Mutating an antibody against a Bacteroidales protein

An arginine, with its long arm and positively charged tip, stands in a loop of the target site. Around it lie more loops, short stretches of strand and parts of helices, offering a mixture of polar and nonpolar side chains. The target is annotated as an MHC class I antigen from Bacteroidales, and the sequence may cover just one domain.

Target sequence: MEPRYVIILDFCIGVLNIIRLTDEEVKESEQYNDFEEYLSTWENKYGFRLNNCQWMTTENLNVYWYENGQEVSREQF

The binder is an antibody Fv with a heavy and a light chain, each numbered sequentially from its own first residue.

Starting design: VH: QVQLQQSGPGLVKPSGTLSLTCAVSGASVTDASTWSWVRQSPGRGLEWIGGIDSSRTTKYSPSLKSRVTMSVDQPKNQFSLHLTSVTAADTAVYYCARQHGYRIYWGQGTLVTVSS VL: DIQLTQSPSSLSVSVGDRVTITCRASQAIAYTLAWYQQKPGKAPKLLLYAADFLQSGVPSRFSGSGSGTDFTLTISSLQPEDFATYYCQHVGSGHFFGGGTKVEIK

The two are predicted to dock like this:
């Protein structure tokens, strides 16, 4: 599965980072032993400390918003 | 590059309302940032006044919260500060700011003097 | 609320000196601390964020360290343009500033 998007949960400041990789960045990531090693080179660029984050990659990104157990639009949330 | 441009009167009468506006360029005021105000006076240094985030949640400094209101004007791409019942103690340089992650980007500052 | 205590409140130093400024938080704040430089009549300028990440365009003589409660800003060899007041700031649900450290010519 191609790592088109990286999702980073920063516990220290309560921030969700959603980062779309360029085609060049996807290709660059393949030159590392694993994606975590590649992602660790981004700490200064985006201002996070990976050891204090949870993260995932996905090829397709969908975001669902819920309030009181019901799905709402982003605008209603 | 995101830029913050402040506007508003530099002189306010005692018991009046201090009103400042910060125009945002290079980003949308609805973007995921906290839009905040900070002031600086010789006696108290830098003091955070409050902020409003992209979820429209406001947080105000406890010492000021009874007198402060902040708002976002999406059509004009601006955010604003209102501080009521001002006294000479509110004389300061007021900065608008954008918090994005761990970083804070500042407006140019506006000296507001409270004087009759 | 988080209290930030900066030490010292002022320094009298010479060009070329190594300068160390400390900031202590009243409770653990992990690495959510920034350092600013301010010159008279100017807005504060960000130097470091997340305790030790150097902001773009800031000279490498500036460095930061610490996590939790004790943080340090270091200027390895002070330059004439470095005479200024320095502030620490906690970045969280609110923003809290240290009282400042004035670095002035000896």
């Amino acid at each position: 599965m191609e790592p088109r998007y990286v999702i980073i949960l920063d516990f220290c400041i309560g921030v969700l980072n959603i980062i779309r990789l360029t085609d060049e960045e996807v290709k660059e990531s393949e030159q590392y032993n694993d994606f975590e090693e590649y992602l660790s080179t981004w700490e200064n660029k985006y201002g996070f400390r990976l050891n204090n984050c949870q993260w995932m990659t996905t090829e397709n990104l969908n975001v669902y918003w819920y309030e009181n157990g019901q799905e709402v639009s982003r605008e209603q949330f | 590059q995101v830029q913050l441009q402040q506007s508003g009167p530099g002189l306010v009468k005692p018991s009046g309302t201090l009103s400042l506006t910060c125009a945002v360029s290079g980003a949308s005021v609805t973007d995921a940032s906290t839009w905040s105000w900070v002031r600086q006076s010789p006696g108290r240094g830098l003091e955070w006044i409050g902020g409003i985030d992209s979820s429209r949640t406001t947080k105000y400094s406890p010492s000021l919260k009874s007198r402060v209101t902040m708002s976002v004007d999406q059509p004009k791409n601006q955010f604003s500060l209102h501080l009521t019942s001002v006294t000479a103690a509110d004389t300061a340089v007021y900065y608008c700011a954008r918090q994005h992650g761990y970083r804070i980007y500042w407006g140019q500052g506006t000296l507001v003097t409270v004087s009759s | 609320d988080i209290q930030l205590t900066q030490s010292p409140s002022s320094l009298s130093v010479s060009v070329g000196d190594r300068v160390t400024i400390t900031c202590r938080a009243s409770q653990a704040i992990a690495y959510t601390l920034a350092w600013y430089q301010q010159k008279p009549g100017k807005a504060p300028k960000l130097l470091l964020y997340a305790a030790d990440f150097l902001q773009s365009g800031v000279p490498s003589r500036f460095s930061g360290s610490g996590s939790g409660t004790d943080f340090t800003l270091t200027i390895s060899s002070l330059q004439p343009e470095d005479f200024a007041t320095y502030y620490c700031q906690h970045v969280g649900s609110g923003h809290f500033f240290g009282g400042g450290t004035k670095v002035e010519i000896k």

Every structure and outcome here is computed, not measured. Each step is compared with the parent sequence, meaning the best design so far. Binder residues are marked heavy or light.

What does heavy S55G/heavy G101K/light A50N do to the starting design? These mutations lie in CDR-H2, CDR-H3 and CDR-L2, and the old residues have no assignable contacts because the starting complex cannot be placed reliably. The result ranks better and becomes the parent sequence. Heavy K101 lies against target V15 and hydrogen-bonds to target N17. Light N50 hydrogen-bonds to the target backbone at G47 and, through its own backbone, to target R49. Heavy G55 makes no lasting contact. The new polar anchors plausibly settle the pose, though this step cannot divide the credit.

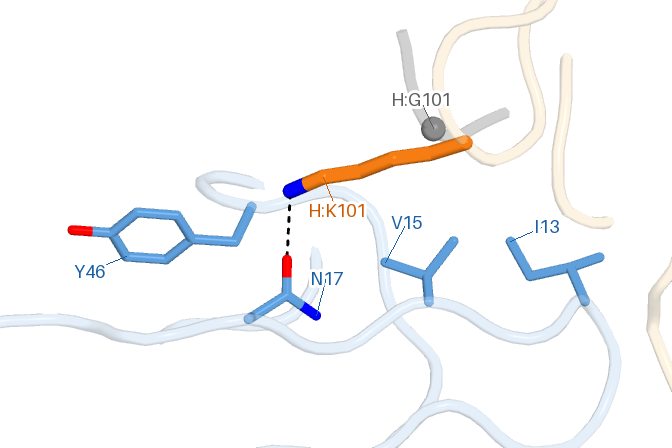
Heavy G101K near target I13, V15, N17 and Y46, with the old side chain gray, the new one orange and the target's residues blue. In every panel, a dashed line is a polar contact in that particular model; the description keeps to bonds found in a majority of the models.

How does heavy Y102K/light D52S fare? Heavy Y102, in CDR-H3, hydrogen-bonds to target D10 and rests against D10 and I13, while light D52, in CDR-L2, forms a salt bridge with target R49. The design scores far below the parent sequence and is dropped. No dependable pose remains. Lysine might seem a good partner for an aspartate, but it lacks the ring's broad face, and serine cannot balance an arginine's charge. Either loss could be responsible.

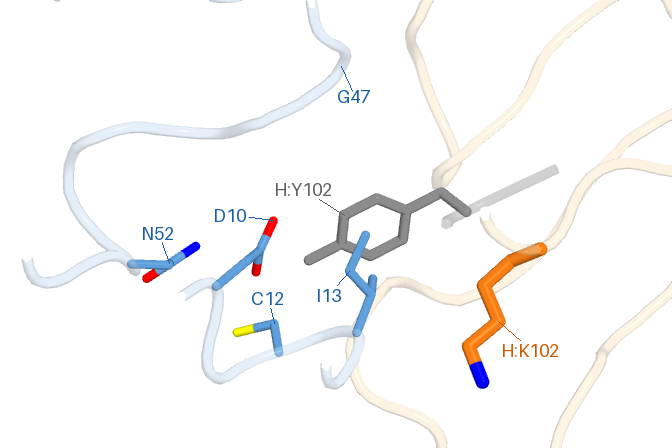
Heavy Y102K beside target D10, C12, I13, G47 and N52.

What about heavy K101W/light Y49D/light D52N? Heavy K101 holds target V15 and N17, the framework residue light Y49 grazes target N44 and G47, and light D52 pairs with target R49. The predicted effect is strongly negative, so the parent sequence stays. Again the complex has no trustworthy arrangement. Asparagine keeps aspartate's shape without its charge, and tryptophan replaces a flexible chain with a rigid ring system. Both are plausible causes, as is the new framework charge.

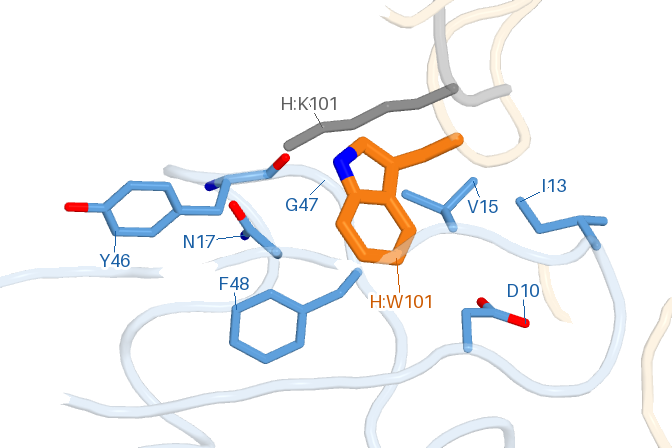
Heavy K101W among target D10, I13, V15, N17, Y46, G47 and F48.

Where does light Y31S/Y49T/G92V leave the design? Light Y31, in CDR-L1, leans on target R49. Light Y49 only brushes target N44 and G47, as light G92 in CDR-L3 does target C12 and I13. The variant ranks about level and is not kept. Light S31 and T49 make no consistent contact, while light V92 settles against target C12. Elsewhere, light N50 loses its hydrogen bonds and light F53 leaves target E43. The gain may offset the losses, and neither tyrosine appears indispensable.

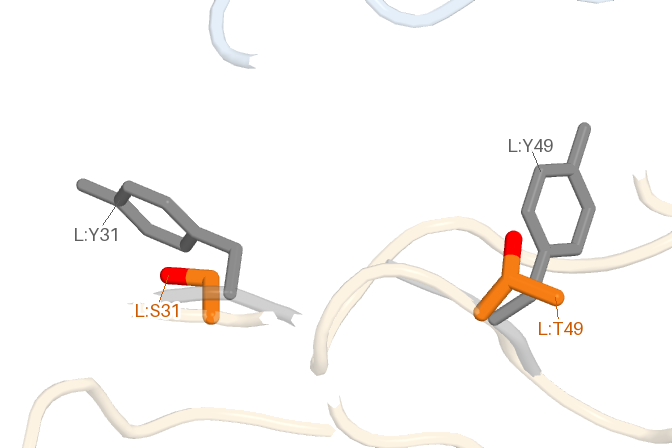
Light Y31S and Y49T, with the old binder laid onto the new pose and no target residue near enough to draw.

What follows from light Y31N/F53L? Light Y31 touches target R49, and light F53 in CDR-L2 spreads across target E43, N44, G47, F48 and R49. Predicted affinity is essentially unchanged, and the parent sequence stands. Light N31 stays against target R49 and adds a hydrogen bond to target N52, while light L53 retains only R49. A polar gain may be cancelling a loss of covered surface.

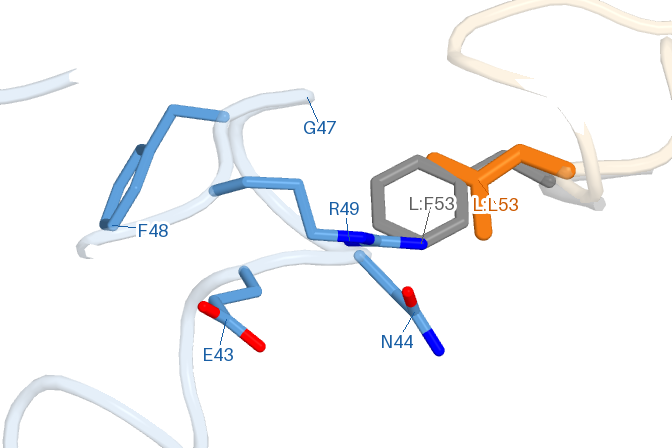
Light F53L next to target E43, N44, G47, F48 and R49.

How does heavy K101G/light Y31D compare? The heavy-chain lysine contacts target V15 and N17, and the light-chain tyrosine lies along target R49. The pair is predicted to weaken binding and is set aside. Light D31 forms a salt bridge with target R49, but heavy G101 merely skims target I13 and V15. Losing the lysine probably outweighs whatever the new charge pair offers.

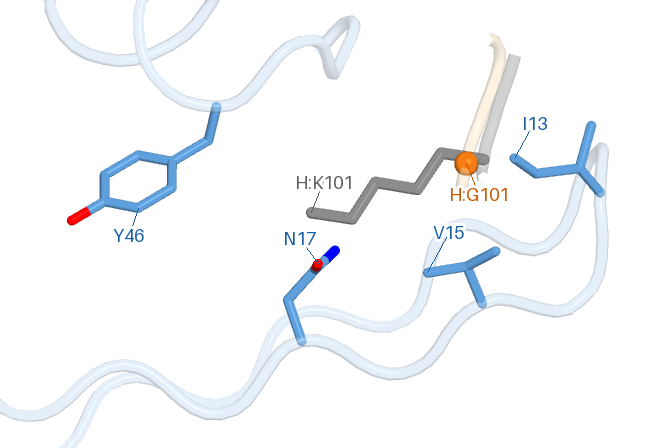
Heavy K101G with target I13, V15, N17 and Y46.

What happens with light Y31E alone? The tyrosine's contact is again with target R49. Predicted affinity rises, and this becomes the parent sequence. Light E31 still lies against R49 and also hydrogen-bonds to target N52. Asparagine made the same contacts without an overall gain, though alongside another mutation. Glutamate's longer reach or its negative charge near the arginine may make the difference, although no salt bridge appears.

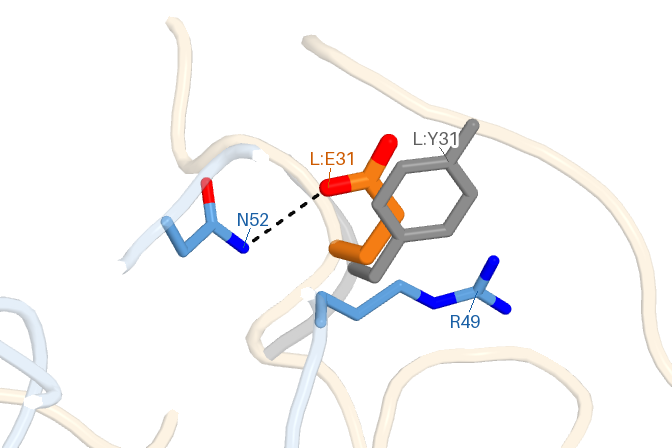
Light Y31E beside target R49 and N52.

And heavy K101G by itself? In the current parent sequence, this lysine rests on target V15 and hydrogen-bonds to both target N17 and the backbone of target Y46. The mutant ranks worse and is discarded. Glycine has only glancing contact with target I13 and V15. This isolates the lysine's contribution, which likely comes from a hydrocarbon stem that suits valine and an amino tip that donates hydrogen bonds.

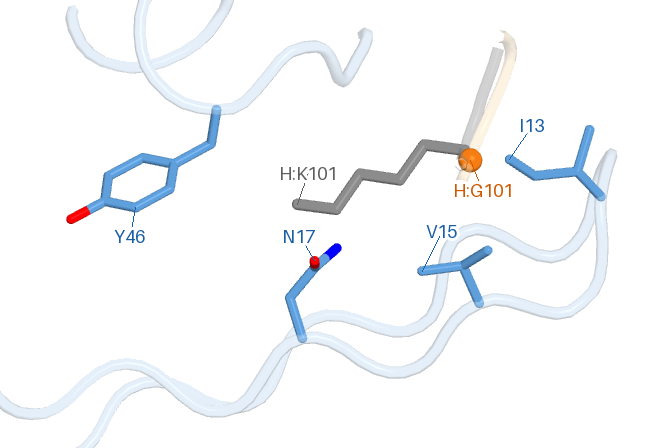
Heavy K101G on its own, near target I13, V15, N17 and Y46.

What comes of heavy K101I/light T32E? Heavy K101 engages target V15, N17 and Y46, and light T32 in CDR-L1 sits against target C12. The design scores far below the parent sequence, which is retained. The model finds no convincing pose. Isoleucine's side chain cannot hydrogen-bond, and glutamate brings length and charge to a contact with a small, largely nonpolar residue. Either change, or both, could unseat the antibody.

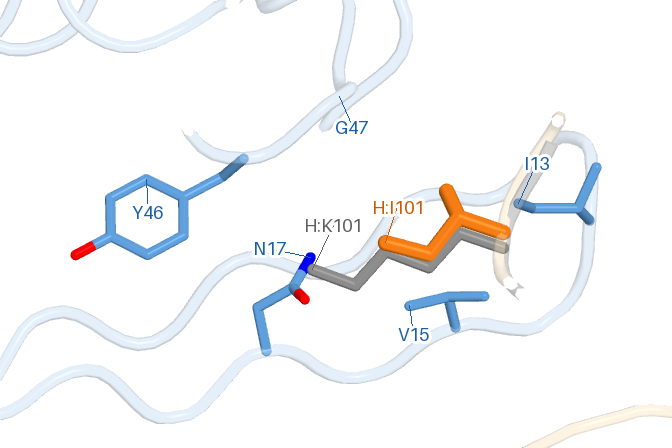
Heavy K101I near target I13, V15, N17, Y46 and G47.

What is the effect of heavy K101G/light N50A? Along with the lysine's contacts, this changes an asparagine that lies against target R49 and bonds to it through its own backbone. The predicted effect is negative and large, and neither mutation is kept. Heavy G101 again just grazes target I13 and V15. Light A50 preserves the backbone hydrogen bond but loses the packing. Since the drop exceeds that of heavy K101G alone, the asparagine side chain probably contributes too.

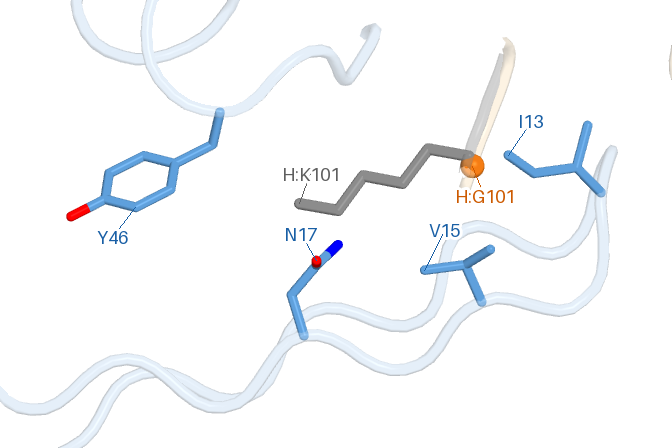
Heavy K101G, shown with target I13, V15, N17 and Y46.

How does the complex respond to heavy K101I/light E31Q? The lysine reaches target V15, N17 and Y46, while the glutamate meets target R49 and N52. Predicted affinity falls steeply, leaving the parent sequence in place. Light Q31 reproduces the glutamate's contacts, but heavy I101 only brushes target I13, V15 and G47. The contacts point toward the isoleucine, although removing the glutamate's charge may also cost something.

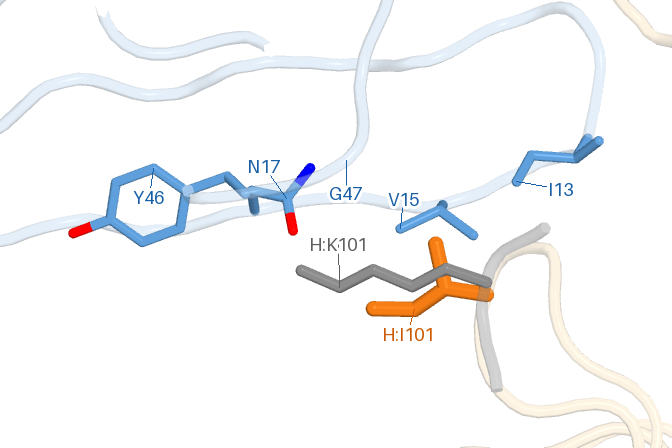
Heavy K101I alongside target I13, V15, N17, Y46 and G47.

What does heavy K101L do alone? The lysine, as before, combines packing at target V15 with hydrogen bonds to target N17 and Y46. The mutant ranks far worse and is rejected. Leucine keeps the V15 contact and loses the hydrogen bonds, so nonpolar contact is apparently not enough. It fares worse than glycine did, perhaps because a branched, greasy side chain crowds polar groups that it cannot satisfy.

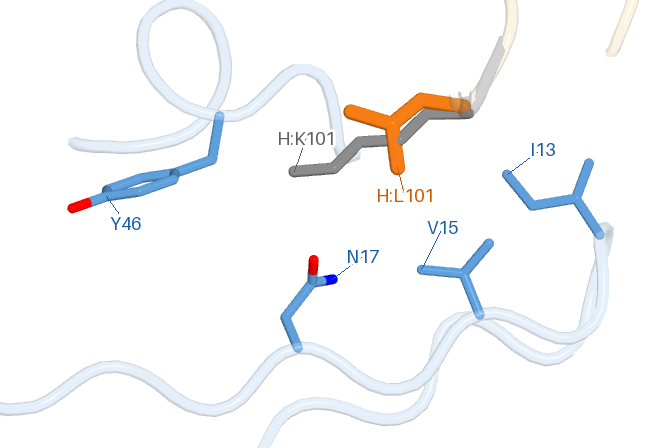
Heavy K101L close to target I13, V15, N17 and Y46.

What should we expect of heavy R56G/light F53I? Heavy R56, in CDR-H2, hydrogen-bonds to the backbone of target F77, and light F53 covers target E43, G47, F48 and R49. The combination is predicted to weaken binding and is not carried forward. Heavy G56 has no stable contact, light I53 touches only target N44 and R49, and heavy K101 loses its bond to target Y46. Since leucine at light 53 was tolerated in an earlier pair, the missing arginine is a reasonable suspect, but it is not tested alone.

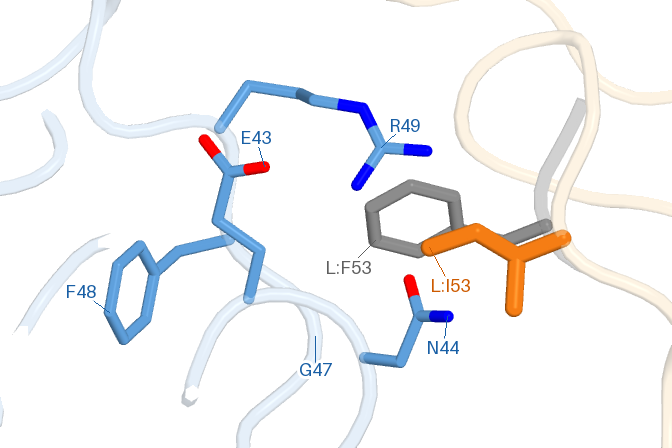
Light F53I with target E43, N44, G47, F48 and R49.

How does heavy S33D/light A30R turn out? Heavy S33, in CDR-H1, has no persistent target contact, and light A30, in CDR-L1, only just reaches target N52. The design scores above the parent sequence and replaces it. Light R30 lies against target F11 and hydrogen-bonds to N52, while heavy D33 still has no regular partner. Arginine's length and flat, polar tip suit an aromatic ring beside an amide. That is the visible explanation, though an indirect effect of the aspartate remains possible.

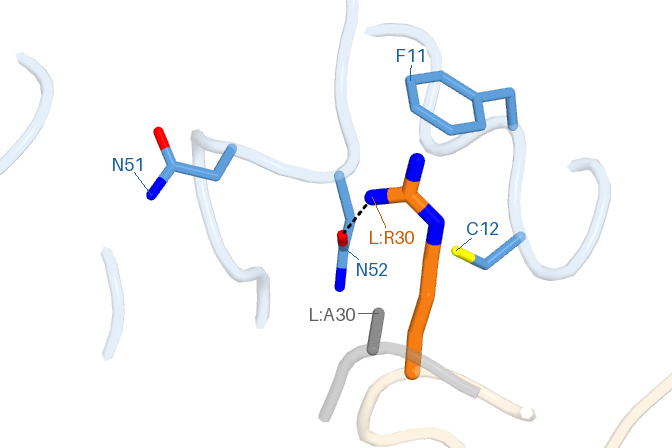
Light A30R near target F11, C12, N51 and N52.

What does light F53Y change? The phenylalanine spans target E43, G47, F48 and R49. The mutant scores about the same, so the parent sequence is unchanged. Tyrosine keeps these contacts and adds a hydrogen bond to the backbone of target F48. That bond may simply replace one with water, giving little net benefit.

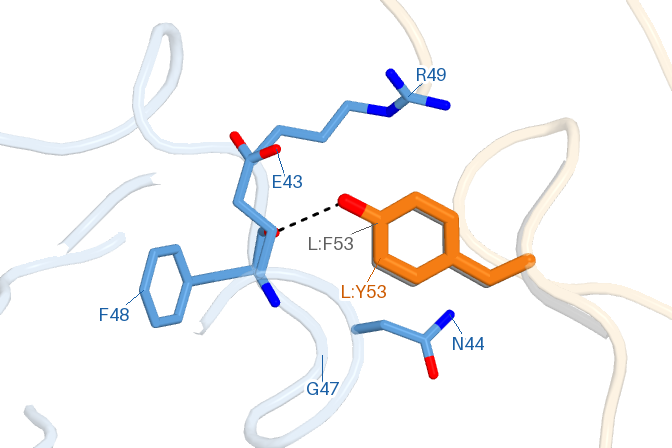
Light F53Y beside target E43, N44, G47, F48 and R49.

And what of heavy I104M/light F53Y? Heavy I104, in CDR-H3, has no sustained contact with the target, and light F53 covers the same patch as before. The predicted effect is positive, and both mutations are kept. Light Y53 lies over target G47, F48 and R49 and bonds to the F48 backbone, but no longer packs against E43. Heavy M104 makes no regular contact. Because the tyrosine alone was neutral, the methionine seems to matter, by itself or in combination. The contacts do not explain how.

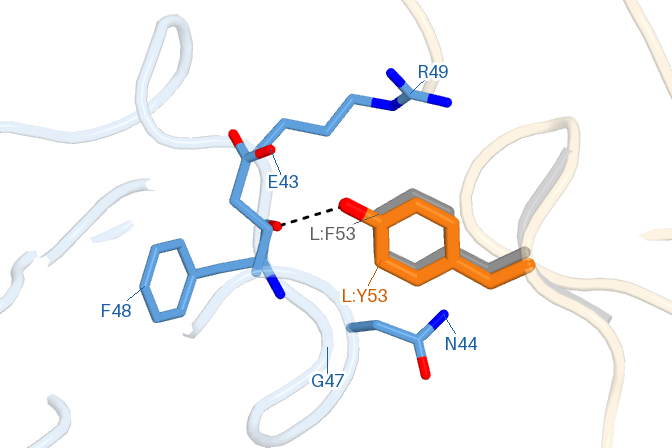
Light F53Y, here made together with heavy I104M, near target E43, N44, G47, F48 and R49.

This last design is the best overall, ranking far better than the start, with a confidently predicted interface. It carries heavy S33D/S55G/G101K/I104M and light A30R/Y31E/A50N/F53Y.

Final design: VH: QVQLQQSGPGLVKPSGTLSLTCAVSGASVTDADTWSWVRQSPGRGLEWIGGIDSGRTTKYSPSLKSRVTMSVDQPKNQFSLHLTSVTAADTAVYYCARQHKYRMYWGQGTLVTVSS VL: DIQLTQSPSSLSVSVGDRVTITCRASQAIRETLAWYQQKPGKAPKLLLYNADYLQSGVPSRFSGSGSGTDFTLTISSLQPEDFATYYCQHVGSGHFFGGGTKVEIK

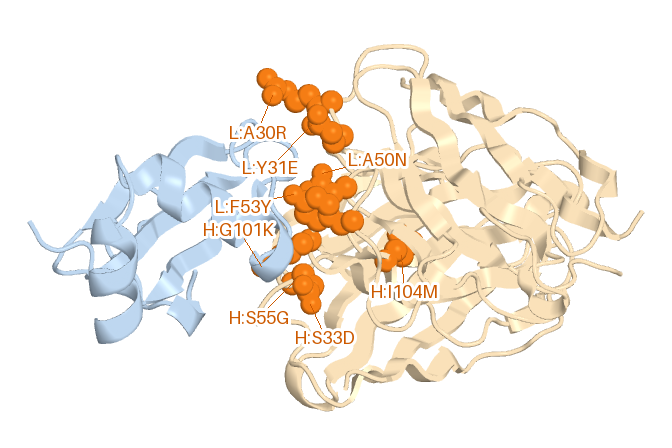
The whole final complex, with the target pale blue, the binder pale orange and side chains that differ from the start as orange spheres.

So what does this target want from a binder? The predictions favor surrounding target R49 with light-chain residues: an aspartate at 52 for the salt bridge, an asparagine at 50, a glutamate at 31 and an aromatic ring at 53, where phenylalanine and tyrosine do about equally well on their own. Light E31 and R30 both hydrogen-bond to target N52. The strip of target F11, C12 and I13 is covered by light R30, T32 and V91, respectively.

On the heavy chain, the best-supported preference is lysine at 101, long enough to cross target V15 and polar enough to bond with N17. The favored design also keeps heavy Y102 against target D10 and I13, and heavy R56, which forms a salt bridge with target E67 and holds F77.

The predictions argue against glycine or bulky nonpolar residues at heavy 101. With less certainty, since these changes came only in combinations, they also disfavor neutralizing light D52, charging light T32, shortening light N50, or replacing heavy Y102 or R56.